# Editing a minibinder against a Nocardia flavodoxin domain-containing protein

Our target is a flavodoxin domain-containing protein from Nocardia: MTFDNDDRAQHTVLIVYASAAGSTAQIAEFMAQRMRDKQLHVRVEPVDRAPDPGSYEAVVLGSAIHNGQFLPGFADYVRRYAASLKQRPSWLFSIGMGPALRGPVGAVFKRITPPAVTECRTMAGSRGYRAFAGVVPRPPDLRTRLLVRLFGCPFGDLRDWAAITAWTDDITAAVENTSPATRFPAAERPHD

We start from this 85-residue minibinder: GDDEVFAILKDFFDKAGTAKAFIQFLRDLGYDDPADALEDLVELGIKAVELTVFEEDEDATVRAVFEFLPNGDPDNPPLRFRRIN

Co-folded model of the target and the binder:
Amino acid sequence: MTFDNDDRAQHTVLIVYASAAGSTAQIAEFMAQRMRDKQLHVRVEPVDRAPDPGSYEAVVLGSAIHNGQFLPGFADYVRRYAASLKQRPSWLFSIGMGPALRGPVGAVFKRITPPAVTECRTMAGSRGYRAFAGVVPRPPDLRTRLLVRLFGCPFGDLRDWAAITAWTDDITAAVENTSPATRFPAAERPHD
Amino acid sequence: GDDEVFAILKDFFDKAGTAKAFIQFLRDLGYDDPADALEDLVELGIKAVELTVFEEDEDATVRAVFEFLPNGDPDNPPLRFRRIN
């Protein structure tokens, strides 16, 4: 006889992601595997196949950001399930080039949270948020490269796997130590 | 080298002229995060930013100041790019 509401049901995590080019999907899968290595029961799904979060103890939500907005299917999912998401702890991550910006311009960008992130966190009641860099294609045109580099934008695979790992471990610890889902939004600040 | 990289950047800013033009150029290319950052700098009233531009393909390192000039429209300041090194 299985007890579905046993310790494992209380540690079940759903990761929902929206990805355009695959780098967000790879981050979501990495997080899932990291949590599984720590003995959590984790389901990871792209947003177009993601289930109702209501049967999961905790939720991780993540999407690429284009033109200051999360991908459309992702925003729709969070809006659709906002009430359910508020009944349990959730964490939000975004993928963009902003965290990879360097120098004084990068410092300014990192201090300002995009309105789309604030809206999504409010709808879901997310306990924490982190922005991660993705993969930024290198422009072939020298002039374009120079103009983008003015803002300290490196090119290539800019994913900071150490930061992703550390954040994933923080979530895992919170899930293992947390009482039943909090109805109130988390007060966690964005991480550098 | 350094002189060629600086010349390319200076030529762009001499022709583009204003913050809105540069913001639109970045957005047209899909570089929204840098465009947002530039827009925020204008809204915050930042007057100048010191930059170091690295380009390994050209074996170049250019130190420069990117300036938002105080004349004209404060929401669309003229831009100046001048070399330090």

Every structure and change in binding here is computed, not measured in the lab.

Design 1. For I8L+D33H, predicted binding is lower than for the starting design, our current lead. In the lead, binder I8 rests against target L142, R143 and L146, while binder D33 hydrogen-bonds to the backbone of target M97 and G98. The variant has no reliable pose, so losing those bonds is only a possible cause.

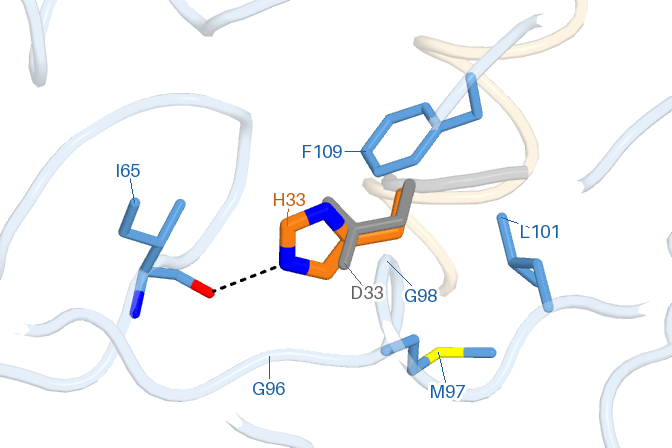
D33H near target M97, G98 and F109, with the old side chain gray, the new one orange and target residues blue. These views use one predicted model apiece and draw its polar contacts as dashes; the text counts only contacts that most of the models share.

Design 2. The F12Q+D57W variant's predicted affinity sinks below the current lead's. Binder F12 lies against target R143 and L147, and binder D57 forms salt bridges with target R138 and R145. We cannot place the variant with confidence, but giving up either the aromatic ring or the negative charge could be costly.

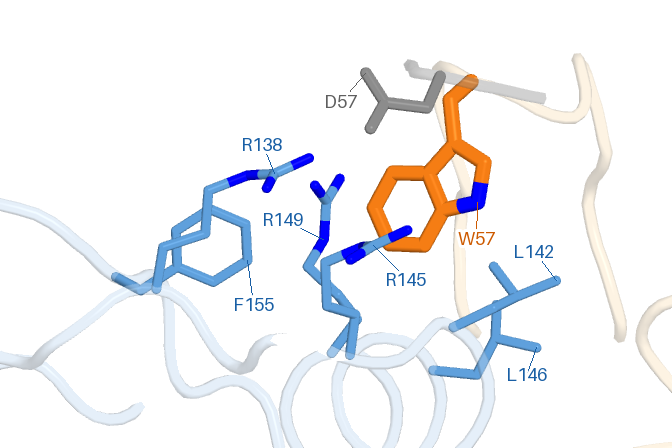
D57W near target R138, R145 and R149.

Design 3. With F12M+F81I in place, modelled binding is about the same as for the current lead, which we keep. Binder M12 still touches target R143 and L147, suggesting that a flexible hydrophobic chain can stand in for the ring. Binder I81 only grazes target L150, which the phenylalanine rests on.

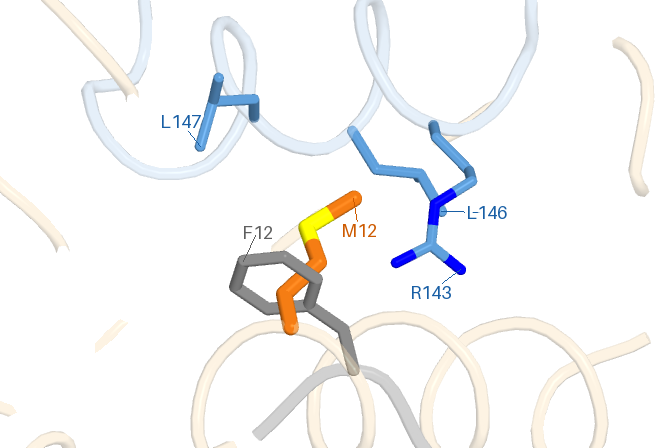
F12M beside target R143, L146 and L147.

Design 4. With L9D+L51F, the binder is expected to rank below the current lead. Binder L9 meets target L146, L147 and L150, and binder L51 reaches that same L150 from the first strand. No dependable pose emerges. A charge among leucines is a likely liability, though the bulkier ring may also contribute.

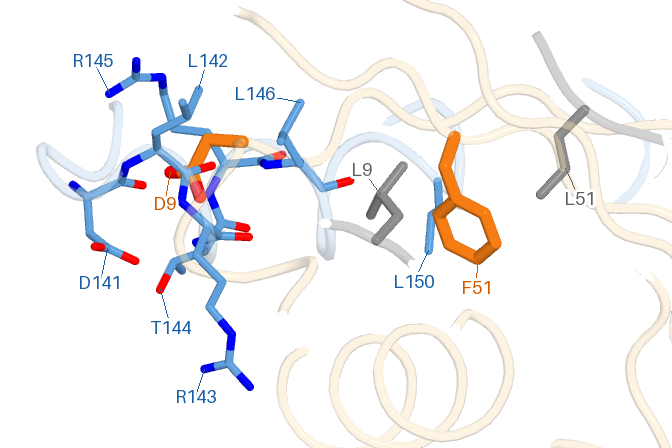
L9D+L51F laid onto the earlier design's pose, near target L146 and L150.

Design 5. It seems from the prediction that L9M+E50D binds less strongly than the current lead. Binder E50 only brushes target P104, so we might suspect position 9, where the target's leucines may prefer a branched partner. With paired edits and an uncertain pose, that remains a guess.

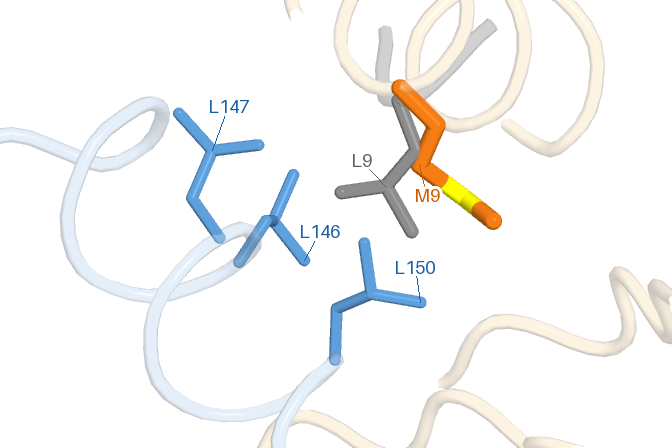
L9M beside target L146, L147 and L150.

Design 6. Looking at L29Y+L51H, the computed binding verdict is unfavorable. In the current lead, binder L29 touches target T144 and binder L51 touches target L150. More polar rings may fit these places poorly, but we have no trustworthy pose to check.

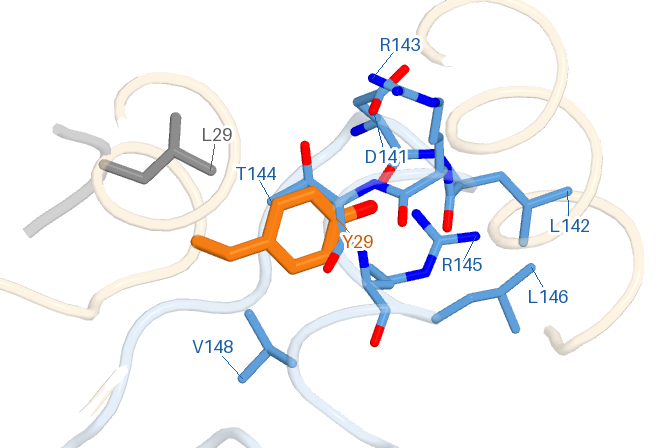
L29Y laid onto the earlier design's pose, near target T144 and V148.

Design 7. For D36M, predicted binding is much higher, and this becomes the current lead. On the binder's third helix, D36 hardly reaches target G68, whereas M36 settles against target I112. Nearby, binder D32 gains a hydrogen bond to the backbone of target G68, and binder P34 meets target L101. The longer side chain plausibly helps seat this helix.

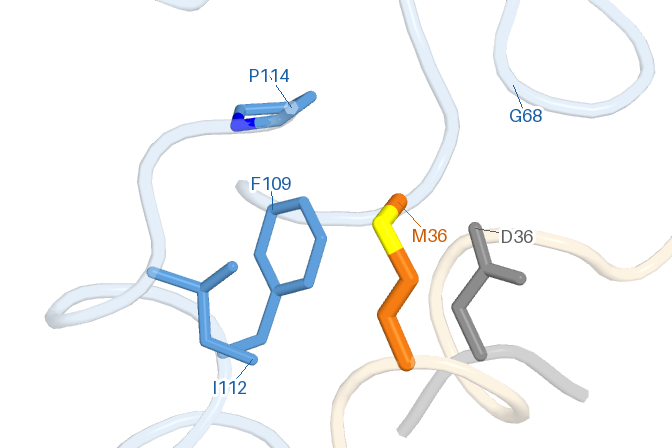
D36M among target G68, F109, I112 and P114.

Design 8. The F25T+F66L variant's predicted affinity rises above the current lead's, so we carry both edits forward. Binder position 25 gives up its contact with target L147, and position 66 has no lasting target contact before or after. Binder D33 gains packing against target M97, but other interactions go, including binder E55's salt bridge to target R138. The contacts do not explain this gain.

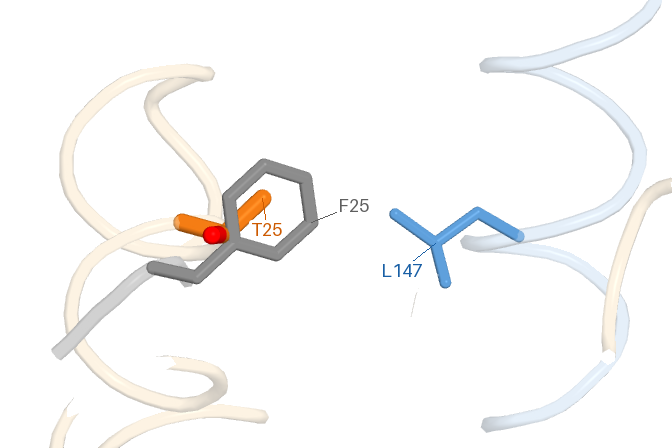
F25T near target L147.

Design 9. With D40A+F81L in place, modelled binding is stronger than for the current lead, and both edits stay. Binder D40 sits against target V108 and I112, and alanine keeps only the I112 contact. Binder L81 lets go of target L150, while binder L51 picks up target P104. Removing a charge from a hydrophobic patch may help, though we cannot separate the edits.

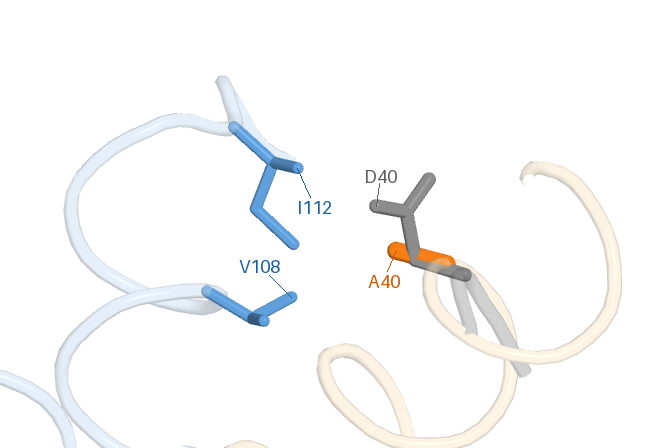
D40A beside target V108 and I112.

Design 10. With Y31K+A37Y, the binder is expected to rank far below the current lead. Binder Y31, in a loop, spans target M97, T144 and V148, but lysine keeps only V148. Binder A37 nestles against target V105, V108 and F109, but tyrosine keeps only F109. Both lost coverage at 31 and crowding at 37 could matter.

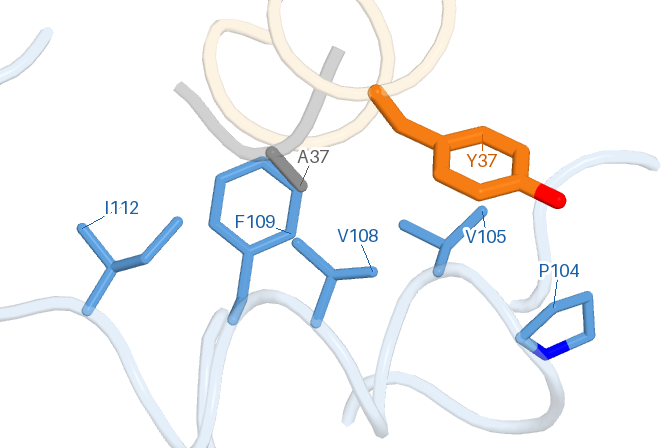
A37Y among target V105, V108 and F109.

Design 11. It seems from the prediction that D32Y+E50W binds far less strongly than the current lead. Binder D32 touches target N67 and hydrogen-bonds to the backbone of G68, while binder E50 is peripheral. Tyrosine may be unable to keep that bond, although the variant's placement is too uncertain to tell.

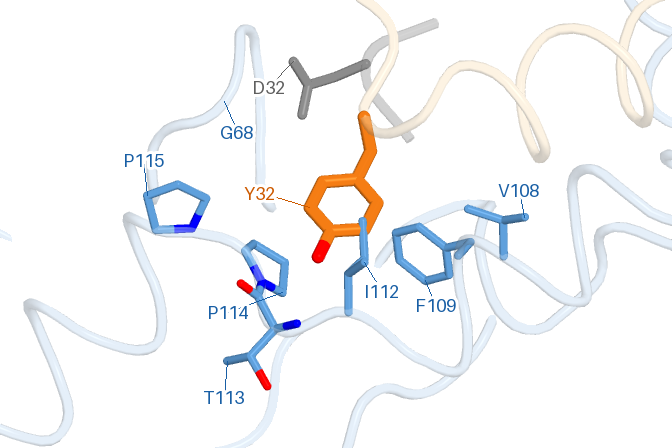
D32Y laid onto the earlier design's pose, near target G68, I112 and P114.

Design 12. Looking at Y31S+E55Q, the computed binding verdict is strongly unfavorable. The small binder S31 scarcely reaches target M97 and V148. Binder Q55 still lies against target L146 but, being neutral, loses the salt bridge to R149. Either loss could hurt, and a new hydrogen bond from binder R27 to target N67 apparently cannot compensate.

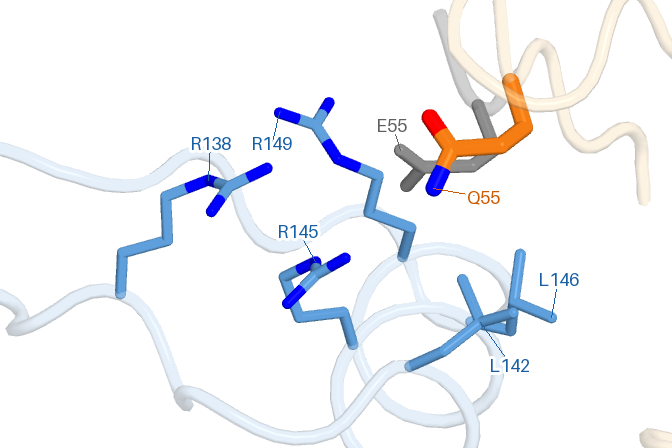
E55Q near target L146 and R149.

Design 13. For L29M+A40Y, predicted binding is steady, and the current lead stays. Binder M29 rests on target T144 and L147, where leucine only skims L147. Binder Y40 adds target V108 to the contact with I112. More contact brings no clear gain, and position 40 apparently need not be small.

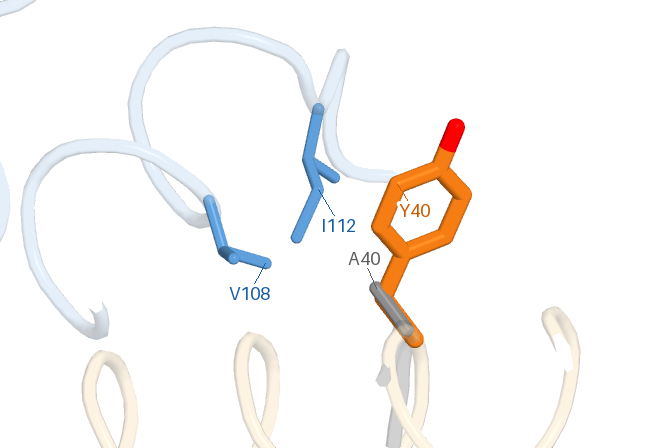
A40Y beside target V108 and I112.

Design 14. The Y31V variant's predicted affinity falls below the current lead's. Binder V31 keeps target V148 but loses M97 and T144. Here we see position 31 in isolation, and the result fits the lysine and serine designs: the site seems to need the breadth of the tyrosine ring.

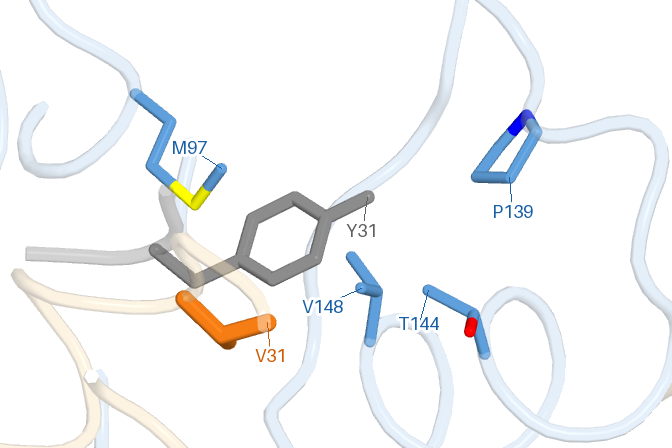
Y31V among target M97, T144 and V148.

Design 15. With I8W+A37I in place, modelled binding is much weaker than for the current lead. Binder W8 loses target L142, while binder I37 still meets target V105, V108 and F109. Elsewhere, binder L26 and L51 come away from target L147 and P104, respectively. Extra bulk at either edited site may shift the binder.

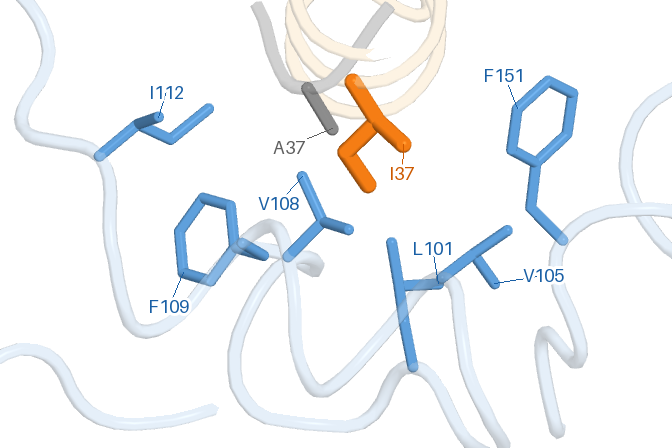
A37I among target V105, V108 and F109.

Design 16. With M36E, the binder is expected to rank alongside the current lead, so we keep methionine. Binder E36 retains target P114 but loses I112. Since glutamate is tolerated, methionine's earlier advantage over aspartate may owe more to length than to removing a charge.

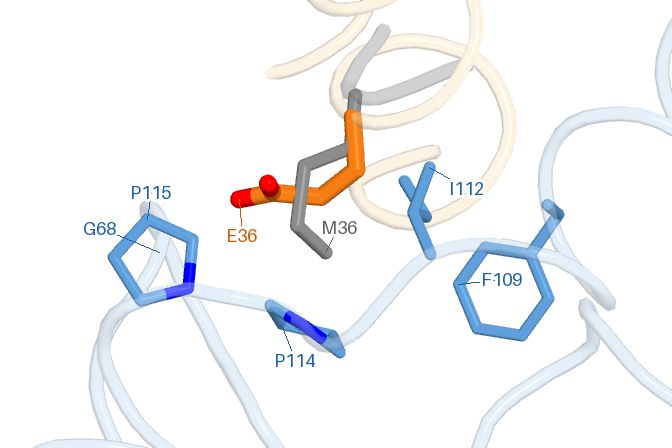
M36E near target I112 and P114.

Design 17. It seems from the prediction that L9P+F12D binds far less strongly than the current lead. Binder L9 covers target L146 and L150, and binder F12 covers target R143 and L147. There is no convincing pose, but proline probably disrupts the first helix, and aspartate would be a poor partner for a leucine.

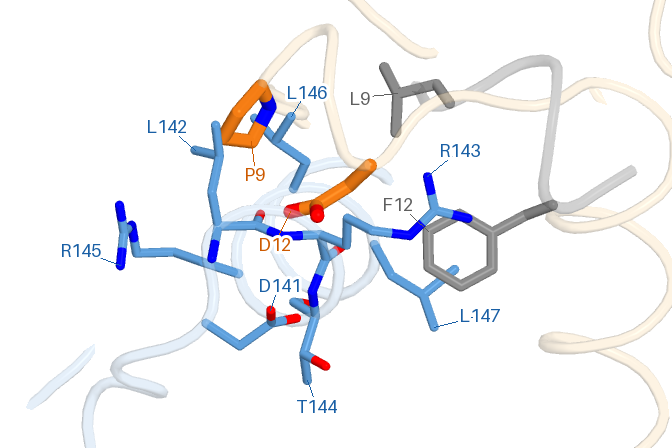
L9P+F12D laid onto the earlier design's pose, near target R143, L146 and L147.

Our best overall is design 9, carrying F25T+D36M+D40A+F66L+F81L. Its modelled interface is confident, and it is predicted to bind far better than the start.

Here is its sequence: GDDEVFAILKDFFDKAGTAKAFIQTLRDLGYDDPAMALEALVELGIKAVELTVFEEDEDATVRAVLEFLPNGDPDNPPLRLRRIN

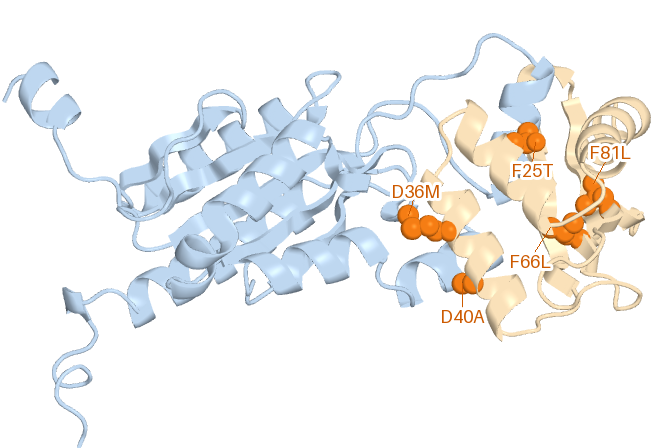
The whole final complex, with the target pale blue, the binder pale orange and side chains that differ from the start as orange spheres.

So what does this target want? The predictions favor hydrophobic cover for the target helix bearing L146, L147, L150 and F151, supplied by binder I8, L9, F12, F22, L26 and L51, with methionine apparently acceptable at 12. They favor a broad ring at binder position 31, bridging that helix and target M97. They also lean toward keeping binder D32 and D33 for hydrogen bonds to the target backbone, and binder E55 and D57 for its arginines, though we see these four changed only in paired edits.

Along the binder's third helix, the predictions favor a long side chain at 36, reaching toward target I112 and P114. More tentatively, they favor a small residue at 37 and an uncharged one at 40. On the binder, we should avoid shrinking 31, and be wary of added bulk at 8 or 37, rings at 51, and polar residues or proline at 9 and 12.